# Tuning a nanobody against a Bacillaceae lipoyl-binding domain

The surface this nanobody covers is made of strands and loops, with a hydrophobic patch beside a cluster of acidic side chains. It belongs to a lipoyl-binding domain-containing protein from Bacillaceae, and the sequence here may be just one domain of it.

Target: MFEEMITSPYQGIVHEVLISEETRIYEWEPLFLIKDEAGELFPVKMGVSGEIQSLEVEKGDTVIPGMVLAFVKEELVISACD

Starting nanobody: DVQLVESGGGVVQPGGSLRLSCVASGYTSSIQIMGWYRQAPGKEREKVAHINIFGRTRYADSAKGRFTISRDESKNTVYLQMNSLRPEDTAAYYCRAHLIGRIPPYWGQGTLVTVSS

Backbone model:
């Protein structure tokens, strides 16, 4: 099983969820926007592609570093290596 | 040393009910997600249900409407109420926990559920 976790590197509030369950994500696309205490927005990105299995947070949730935001089934991209 | 101890498995007839429990201990960071997976003979382990630190629950399609996950007030114990059981629910049921900042998740030893006519 090659399930990956998208975790927050930031403390803050989920300002926006840019993805949906059962949809495909691509390398380095913005997945979440986290708003810090000063009101500044930070994108959460992931360096793999795959399909979102579940979302664990919603807009308005308070998050801290290390919290899981989503689970992703990483795509096994054999043709991309060729 | 984190431990997850499952209980409540057993043998039941189709249409029956069982309640599984999982007690977590030994954790040093907050438990964000607790849930249940199951594995039938010859099949891959699959998610059944989980509950997160915000109290939101998720269910596999096969569990919706029949199974209910809940958590006690201490947040170290999770339950799976299984109703209207079918033979295809026969499996080893495993508790899984994700702790904030910890990789990989923790697993229990499993409890066997057998549904037979």
């Amino acid at each position: 099983m090659f399930e990956e976790m998208i975790t927050s590197p930031y403390q803050g509030i989920v300002h926006e969820v840019l993805i949906s369950e059962e949809t495909r994500i691509y390398e380095w696309e913005p997945l979440f926007l986290i708003k810090d205490e000063a009101g500044e927005l930070f994108p959460v990105k992931m360096g793999v592609s795959g399909e979102i299995q579940s979302l664990e947070v919603e807009k308005g949730d308070t998050v801290i570093p290390g919290m899981v935001l989503a689970f992703v089934k990483e795509e096994l991209v054999i043709s991309a290596c060729d | 040393d984190v431990q997850l101890v499952e209980s409540g498995g057993g043998v039941v007839q189709p249409g029956g009910s069982l309640r599984l429990s999982c007690v977590a201990s030994g954790y040093t960071s907050s438990i964000q997600i607790m849930g249940w997976y199951r594995q039938a003979p010859g099949k891959e382990r699959e998610k059944v249900a989980h509950i997160n630190i915000f109290g939101r629950t998720r269910y596999a399609d096969s569990a919706k409407g029949r199974f209910t996950i809940s958590r006690d007030e201490s947040k170290n114990t999770v339950y799976l109420q299984m109703n209207s059981l079918r033979p295809e629910d026969t499996a080893a049921y495993y508790c899984r926990a994700h702790l904030i900042g910890r990789i990989p998740p923790y697993w229990g030893q499993g409890t066997l559920v057998t549904v037979s006519s």

Nothing here is measured: structures and outcomes alike come from a predictive model. Numbering runs sequentially along each chain, without an antibody scheme.

At the start, binder Q32, I33 and I100 cover the patch around target I64, M67, V68 and F71, while CDR2 faces target E21, E56, E58 and D61. Each candidate is made from, and compared with, the best design so far, called the parent.

## N52D

N52D, in CDR2, is predicted to weaken binding severely. The parent's asparagine hydrogen-bonds to the backbone of target E56, whereas the candidate cannot be placed reliably. Aspartate is similar in size, but it lacks the amide donor and probably suffers repulsion from this acidic surface.

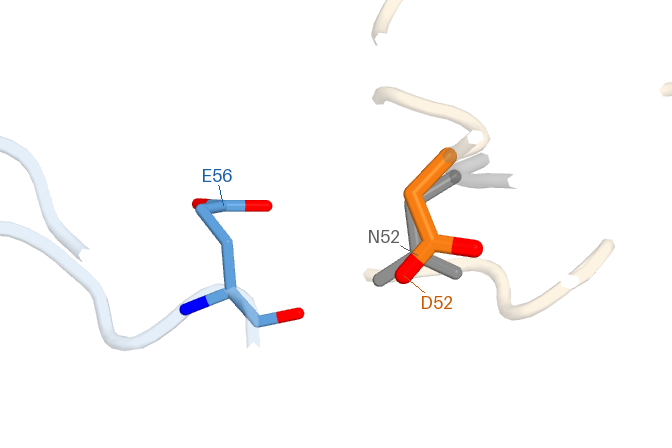
N52D near target E56, with the old side chain in gray, the new one in orange and the target in blue. In every panel, a dashed line is a polar contact in that particular model; the text goes by what most predictions agree on, which may be fewer bonds.

## F54I+I103L

This candidate, F54I+I103L, is expected to be a much weaker binder. In the parent, CDR2's F54 rests against target D61 and M67, and CDR3's I103 against target M5. No dependable arrangement emerges afterward. Both replacements are hydrophobic, suggesting that shape matters at one position or both.

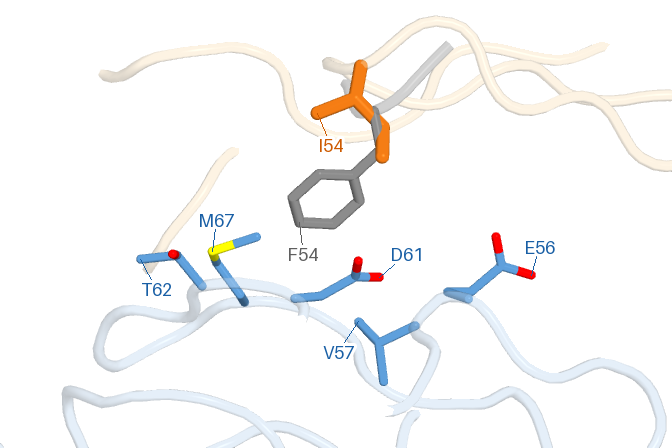
F54I with target D61, T62 and M67.

## Q32Y+R58Y

Together, Q32Y+R58Y is predicted to destabilize the complex greatly. In CDR1, Y32 keeps glutamine's packing against target M67 and V68 and its hydrogen bond to the V68 backbone. In CDR2, Y58 trades a salt bridge with target E21 for packing on target Q53 and S54.

The framework gains contacts, but binder F54 leaves target D61, and binder G101 loses its backbone hydrogen bond to target G66. The bulky rings may be displacing their neighbors.

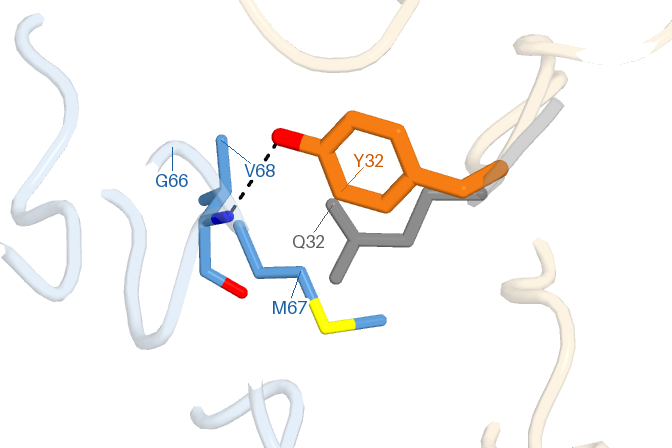
Q32Y beside target G66, M67 and V68.

## Q32L+F54Q

Binding is predicted to weaken sharply with Q32L+F54Q. Leucine cannot make a side-chain hydrogen bond to target V68, and glutamine offers target D61 and M67 no aromatic face. Either could matter, but the modelled complex is too uncertain to tell.

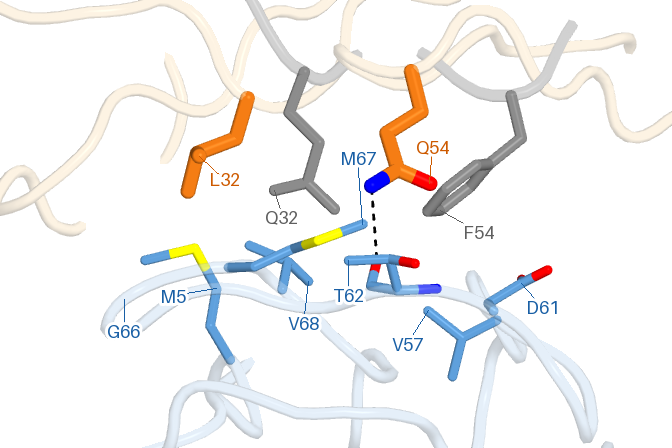
Q32L+F54Q with target D61, M67 and V68.

## Q32Y+R58F

Q32Y+R58F is expected to give a far weaker binder. The changes replace the residues touching target M67, V68 and E21, and leave no trustworthy structure to inspect. Both candidates carrying Y32 fare badly, but both also put a large ring at binder position 58, so the cause is unresolved.

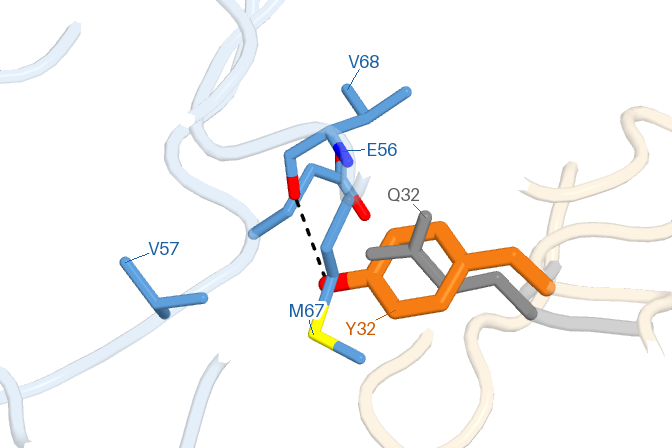
Q32Y among target E56, V57, M67 and V68.

## Q32I

On its own, Q32I is predicted to weaken binding. Isoleucine still touches target V68 but gives up the hydrogen bond to its backbone and the contact with target M67. Nearby packing rearranges, and the bond from binder G101 to target G66 disappears. Glutamine seems to suit this spot because it both covers hydrophobic side chains and reaches the backbone.

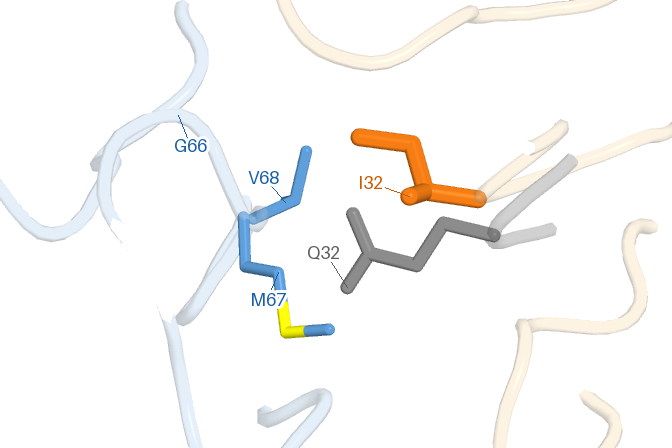
Q32I next to target G66, M67 and V68.

## F54R+P104E

F54R+P104E is predicted to destabilize the complex. Binder R54 forms a salt bridge with target D61 in place of the ring's packing on D61 and M67. Meanwhile binder R56 loses its own bridge to D61, and binder N52 its bond to target E56, so the new arginine may simply compete for an occupied partner. Position 104, in CDR3, has no lasting target contact before or after.

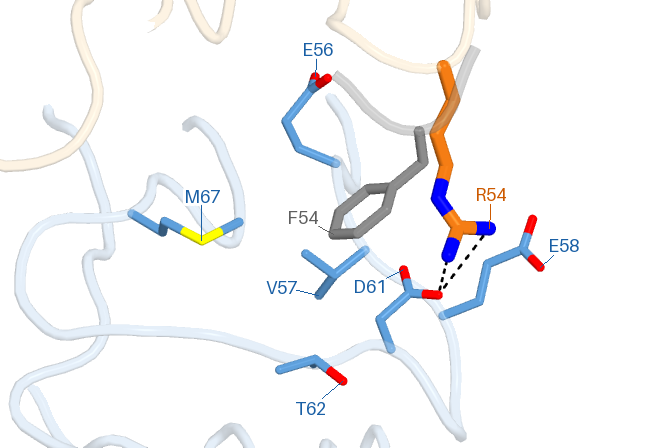
F54R with target E56, E58, D61 and M67.

## R58H

R58H is predicted to strengthen binding, and this candidate becomes the parent. The salt bridge to target E21 goes, and histidine instead lies against target S54 and hydrogen-bonds to the backbone of target L55. A compact polar ring plausibly fits this strand better than a long, flexible arginine.

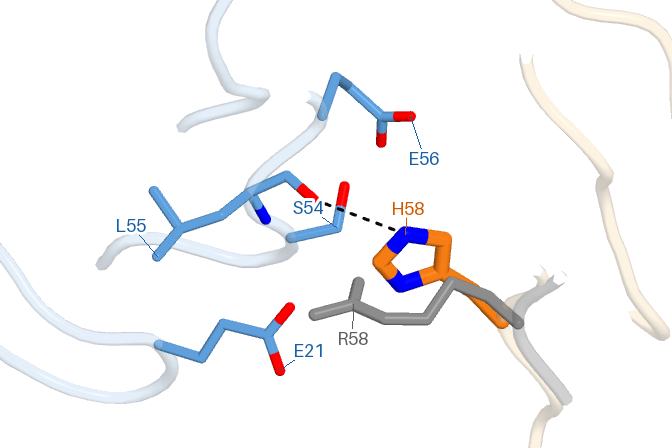
R58H with target E21, S54, L55 and E56.

## I53L+G101L

With I53L+G101L, the nanobody is expected to be a weaker binder. CDR2 position 53 contacts target M67 either way. In CDR3, L101 leans on target G66 but lacks glycine's backbone hydrogen bond to it. Glycine may permit a loop shape that leucine disfavors, although the pair does not isolate that effect.

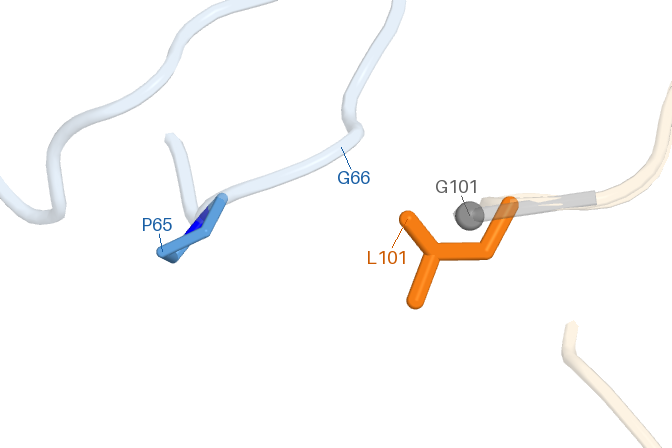
G101L beside target P65 and G66.

## H98V+R102H

The CDR3 pair H98V+R102H is predicted to stabilize the complex, and both changes are carried forward. Binder H98 packs against target F71, whereas V98 only grazes target M5, V68 and F71. Binder position 102 stays at the fringe of target M5. These contacts do not explain the gain.

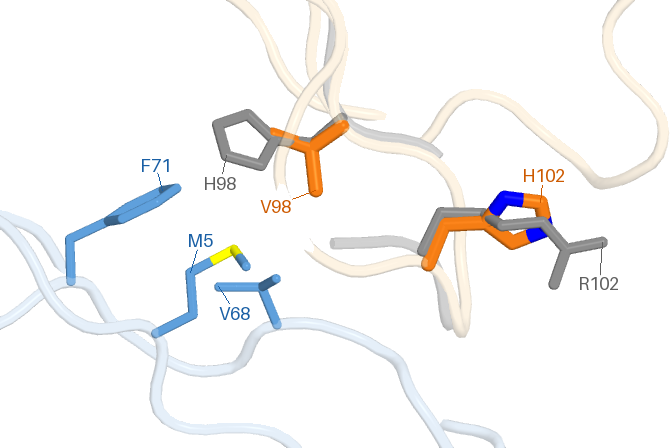
H98V+R102H with target M5, V68 and F71.

## N52K+F54I

N52K+F54I is predicted to weaken binding greatly. In this parent, N52 hydrogen-bonds to both the backbone and side chain of target E56. Lysine pairs with target D61 instead, while I54 touches target T62 and M67 rather than D61 and M67.

The nanobody shifts, pulling its I33 off target V68 and F71 and breaking the bond from its H50 to target E56. New salt bridges apparently cannot make up for the original fit.

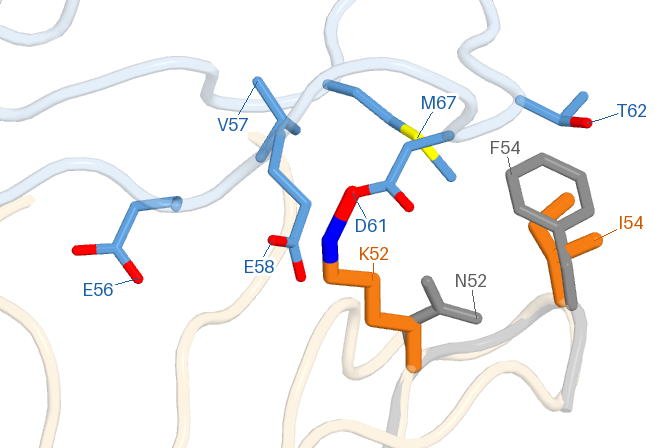
N52K+F54I near target E56, D61, T62 and M67, with the parent laid onto the new pose.

## I100L

I100L, in CDR3, is expected to make a weaker binder. Leucine retains contact with target I64 and M67 but not G66, and neighboring binder G101 loses its backbone bond to that glycine. Isoleucine's branch close to the backbone may help hold the two loops together.

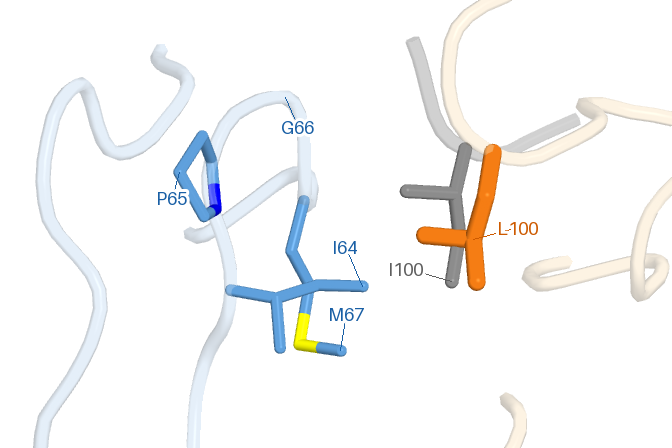
I100L against target I64, P65, G66 and M67.

## R56Y+V98L

A large destabilization is predicted for R56Y+V98L. CDR2's R56 forms salt bridges with target E58 and D61, while tyrosine merely brushes target T62. Binder L98 makes fuller contact than valine, reaching target E56, V68 and F71, but the nanobody moves and its I33 loses V68 and F71. Lost charge pairing, crowding by leucine, or both could be responsible.

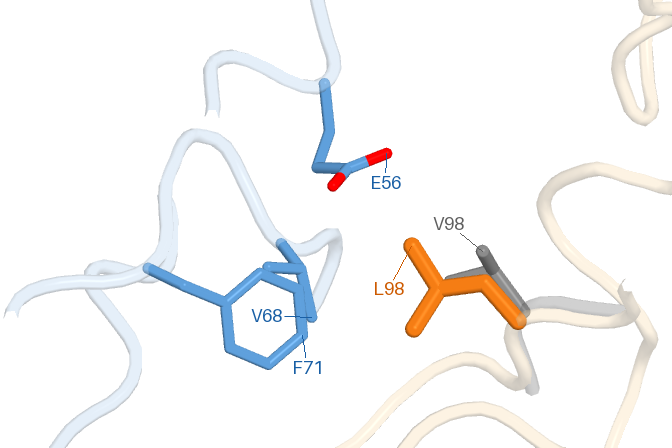
V98L near target E56, V68 and F71, with the parent laid onto the new pose.

## N52H+G101T

The N52H+G101T candidate is expected to be a far weaker binder. It alters residues that hydrogen-bond to target E56 and G66, and no convincing placement results. Larger side chains may not fit these close approaches, though their separate effects are unknown.

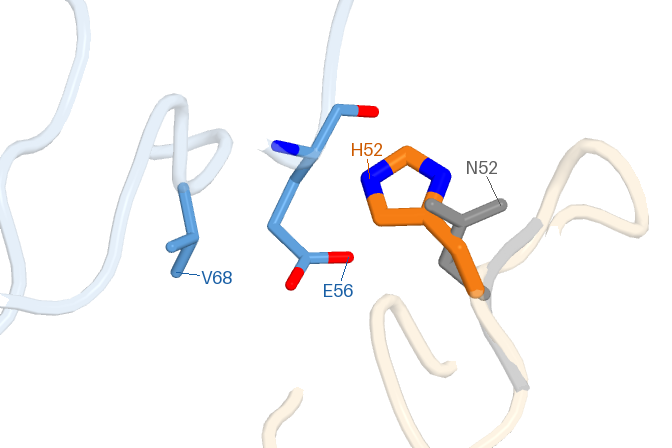
N52H near target E56 and V68, with the candidate laid onto the parent's pose.

## Q32I+I53L

Q32I+I53L is predicted to weaken binding substantially. Binder I32 covers target M67 and V68, and L53 touches M67 more fully than I53 does. However, the bonds from binder position 32 to target V68 and from binder G101 to target G66 both vanish. As with Q32I alone, hydrophobic contact seems a poor substitute for them.

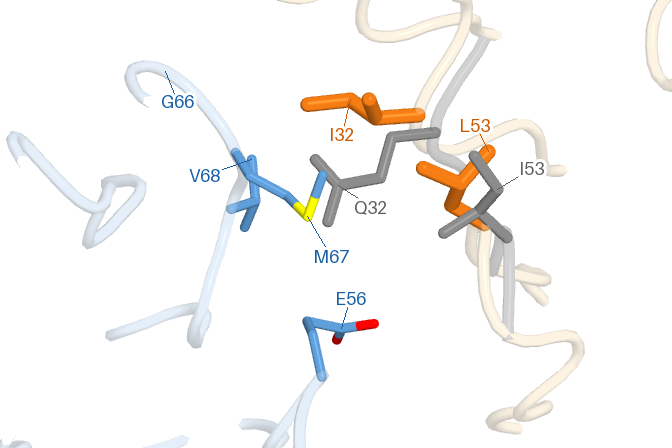
Q32I+I53L with target E56, G66, M67 and V68.

## I53N+R96V

I53N+R96V is expected to yield a stronger binder, and both changes are kept. Binder position 53 only skims target M67 before and after. In CDR3, V96 gives up arginine's salt bridge to target E3 and has marginal contact with target F2. Binder R56 gains a hydrogen bond to the target E56 backbone, so the benefit may be indirect, and neither change can be credited alone.

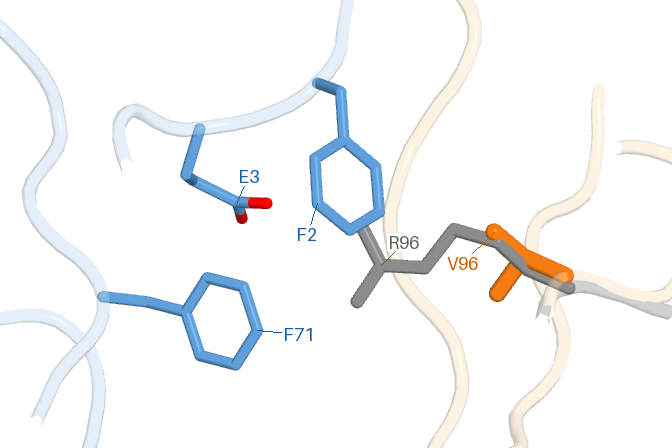
R96V with target F2, E3 and F71.

## The design with I53N+R58H+R96V+H98V+R102H

That last candidate is the best overall. It is predicted to bind far more strongly than the starting nanobody, and its interface is modelled with confidence.

Final nanobody: DVQLVESGGGVVQPGGSLRLSCVASGYTSSIQIMGWYRQAPGKEREKVAHINNFGRTHYADSAKGRFTISRDESKNTVYLQMNSLRPEDTAAYYCVAVLIGHIPPYWGQGTLVTVSS

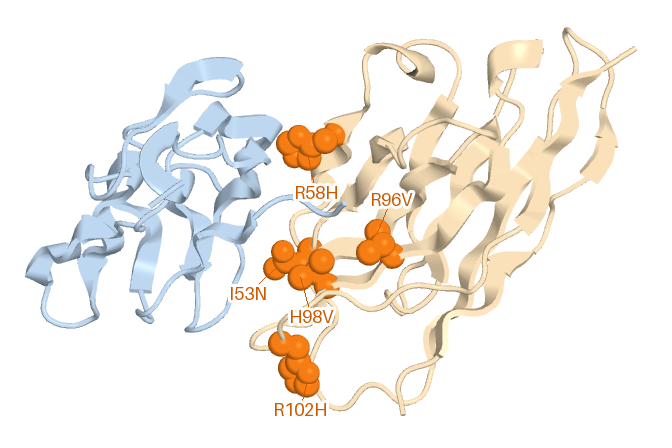
The whole final complex, with the target in pale blue, the binder in pale orange and side chains that differ from the start as orange spheres.

## What this target wants from a binder

On the acidic side, the predictions favor well-placed hydrogen-bond donors: binder H50 and N52 at target E56, and H58 at the target L55 backbone. Binder R56 supplies positive charge for target E58 and D61, while an aromatic F54 spans target D61 and M67.

Over the hydrophobic patch, they favor packing combined with backbone hydrogen bonds. Binder Q32 provides both at target V68, I33 covers target V68 and F71, and I100 and G101 fit the loop around target G66. In the final model, binder V98 and I103 meet target M5, binder Y37, P105 and W107 surround target F2, and binder Y37 and K47 engage target E3.

The predictions argue against aliphatic or aromatic replacements at binder position 32, swapping I100 for leucine, and changes that break the G101 backbone bond. Every candidate altering binder N52, F54 or R56 also fares worse, though mostly in paired changes. Salt bridges alone are a poor guide here: candidates that form new ones at the expense of existing contacts lose ground, while the best design does without those of the original R58 and R96.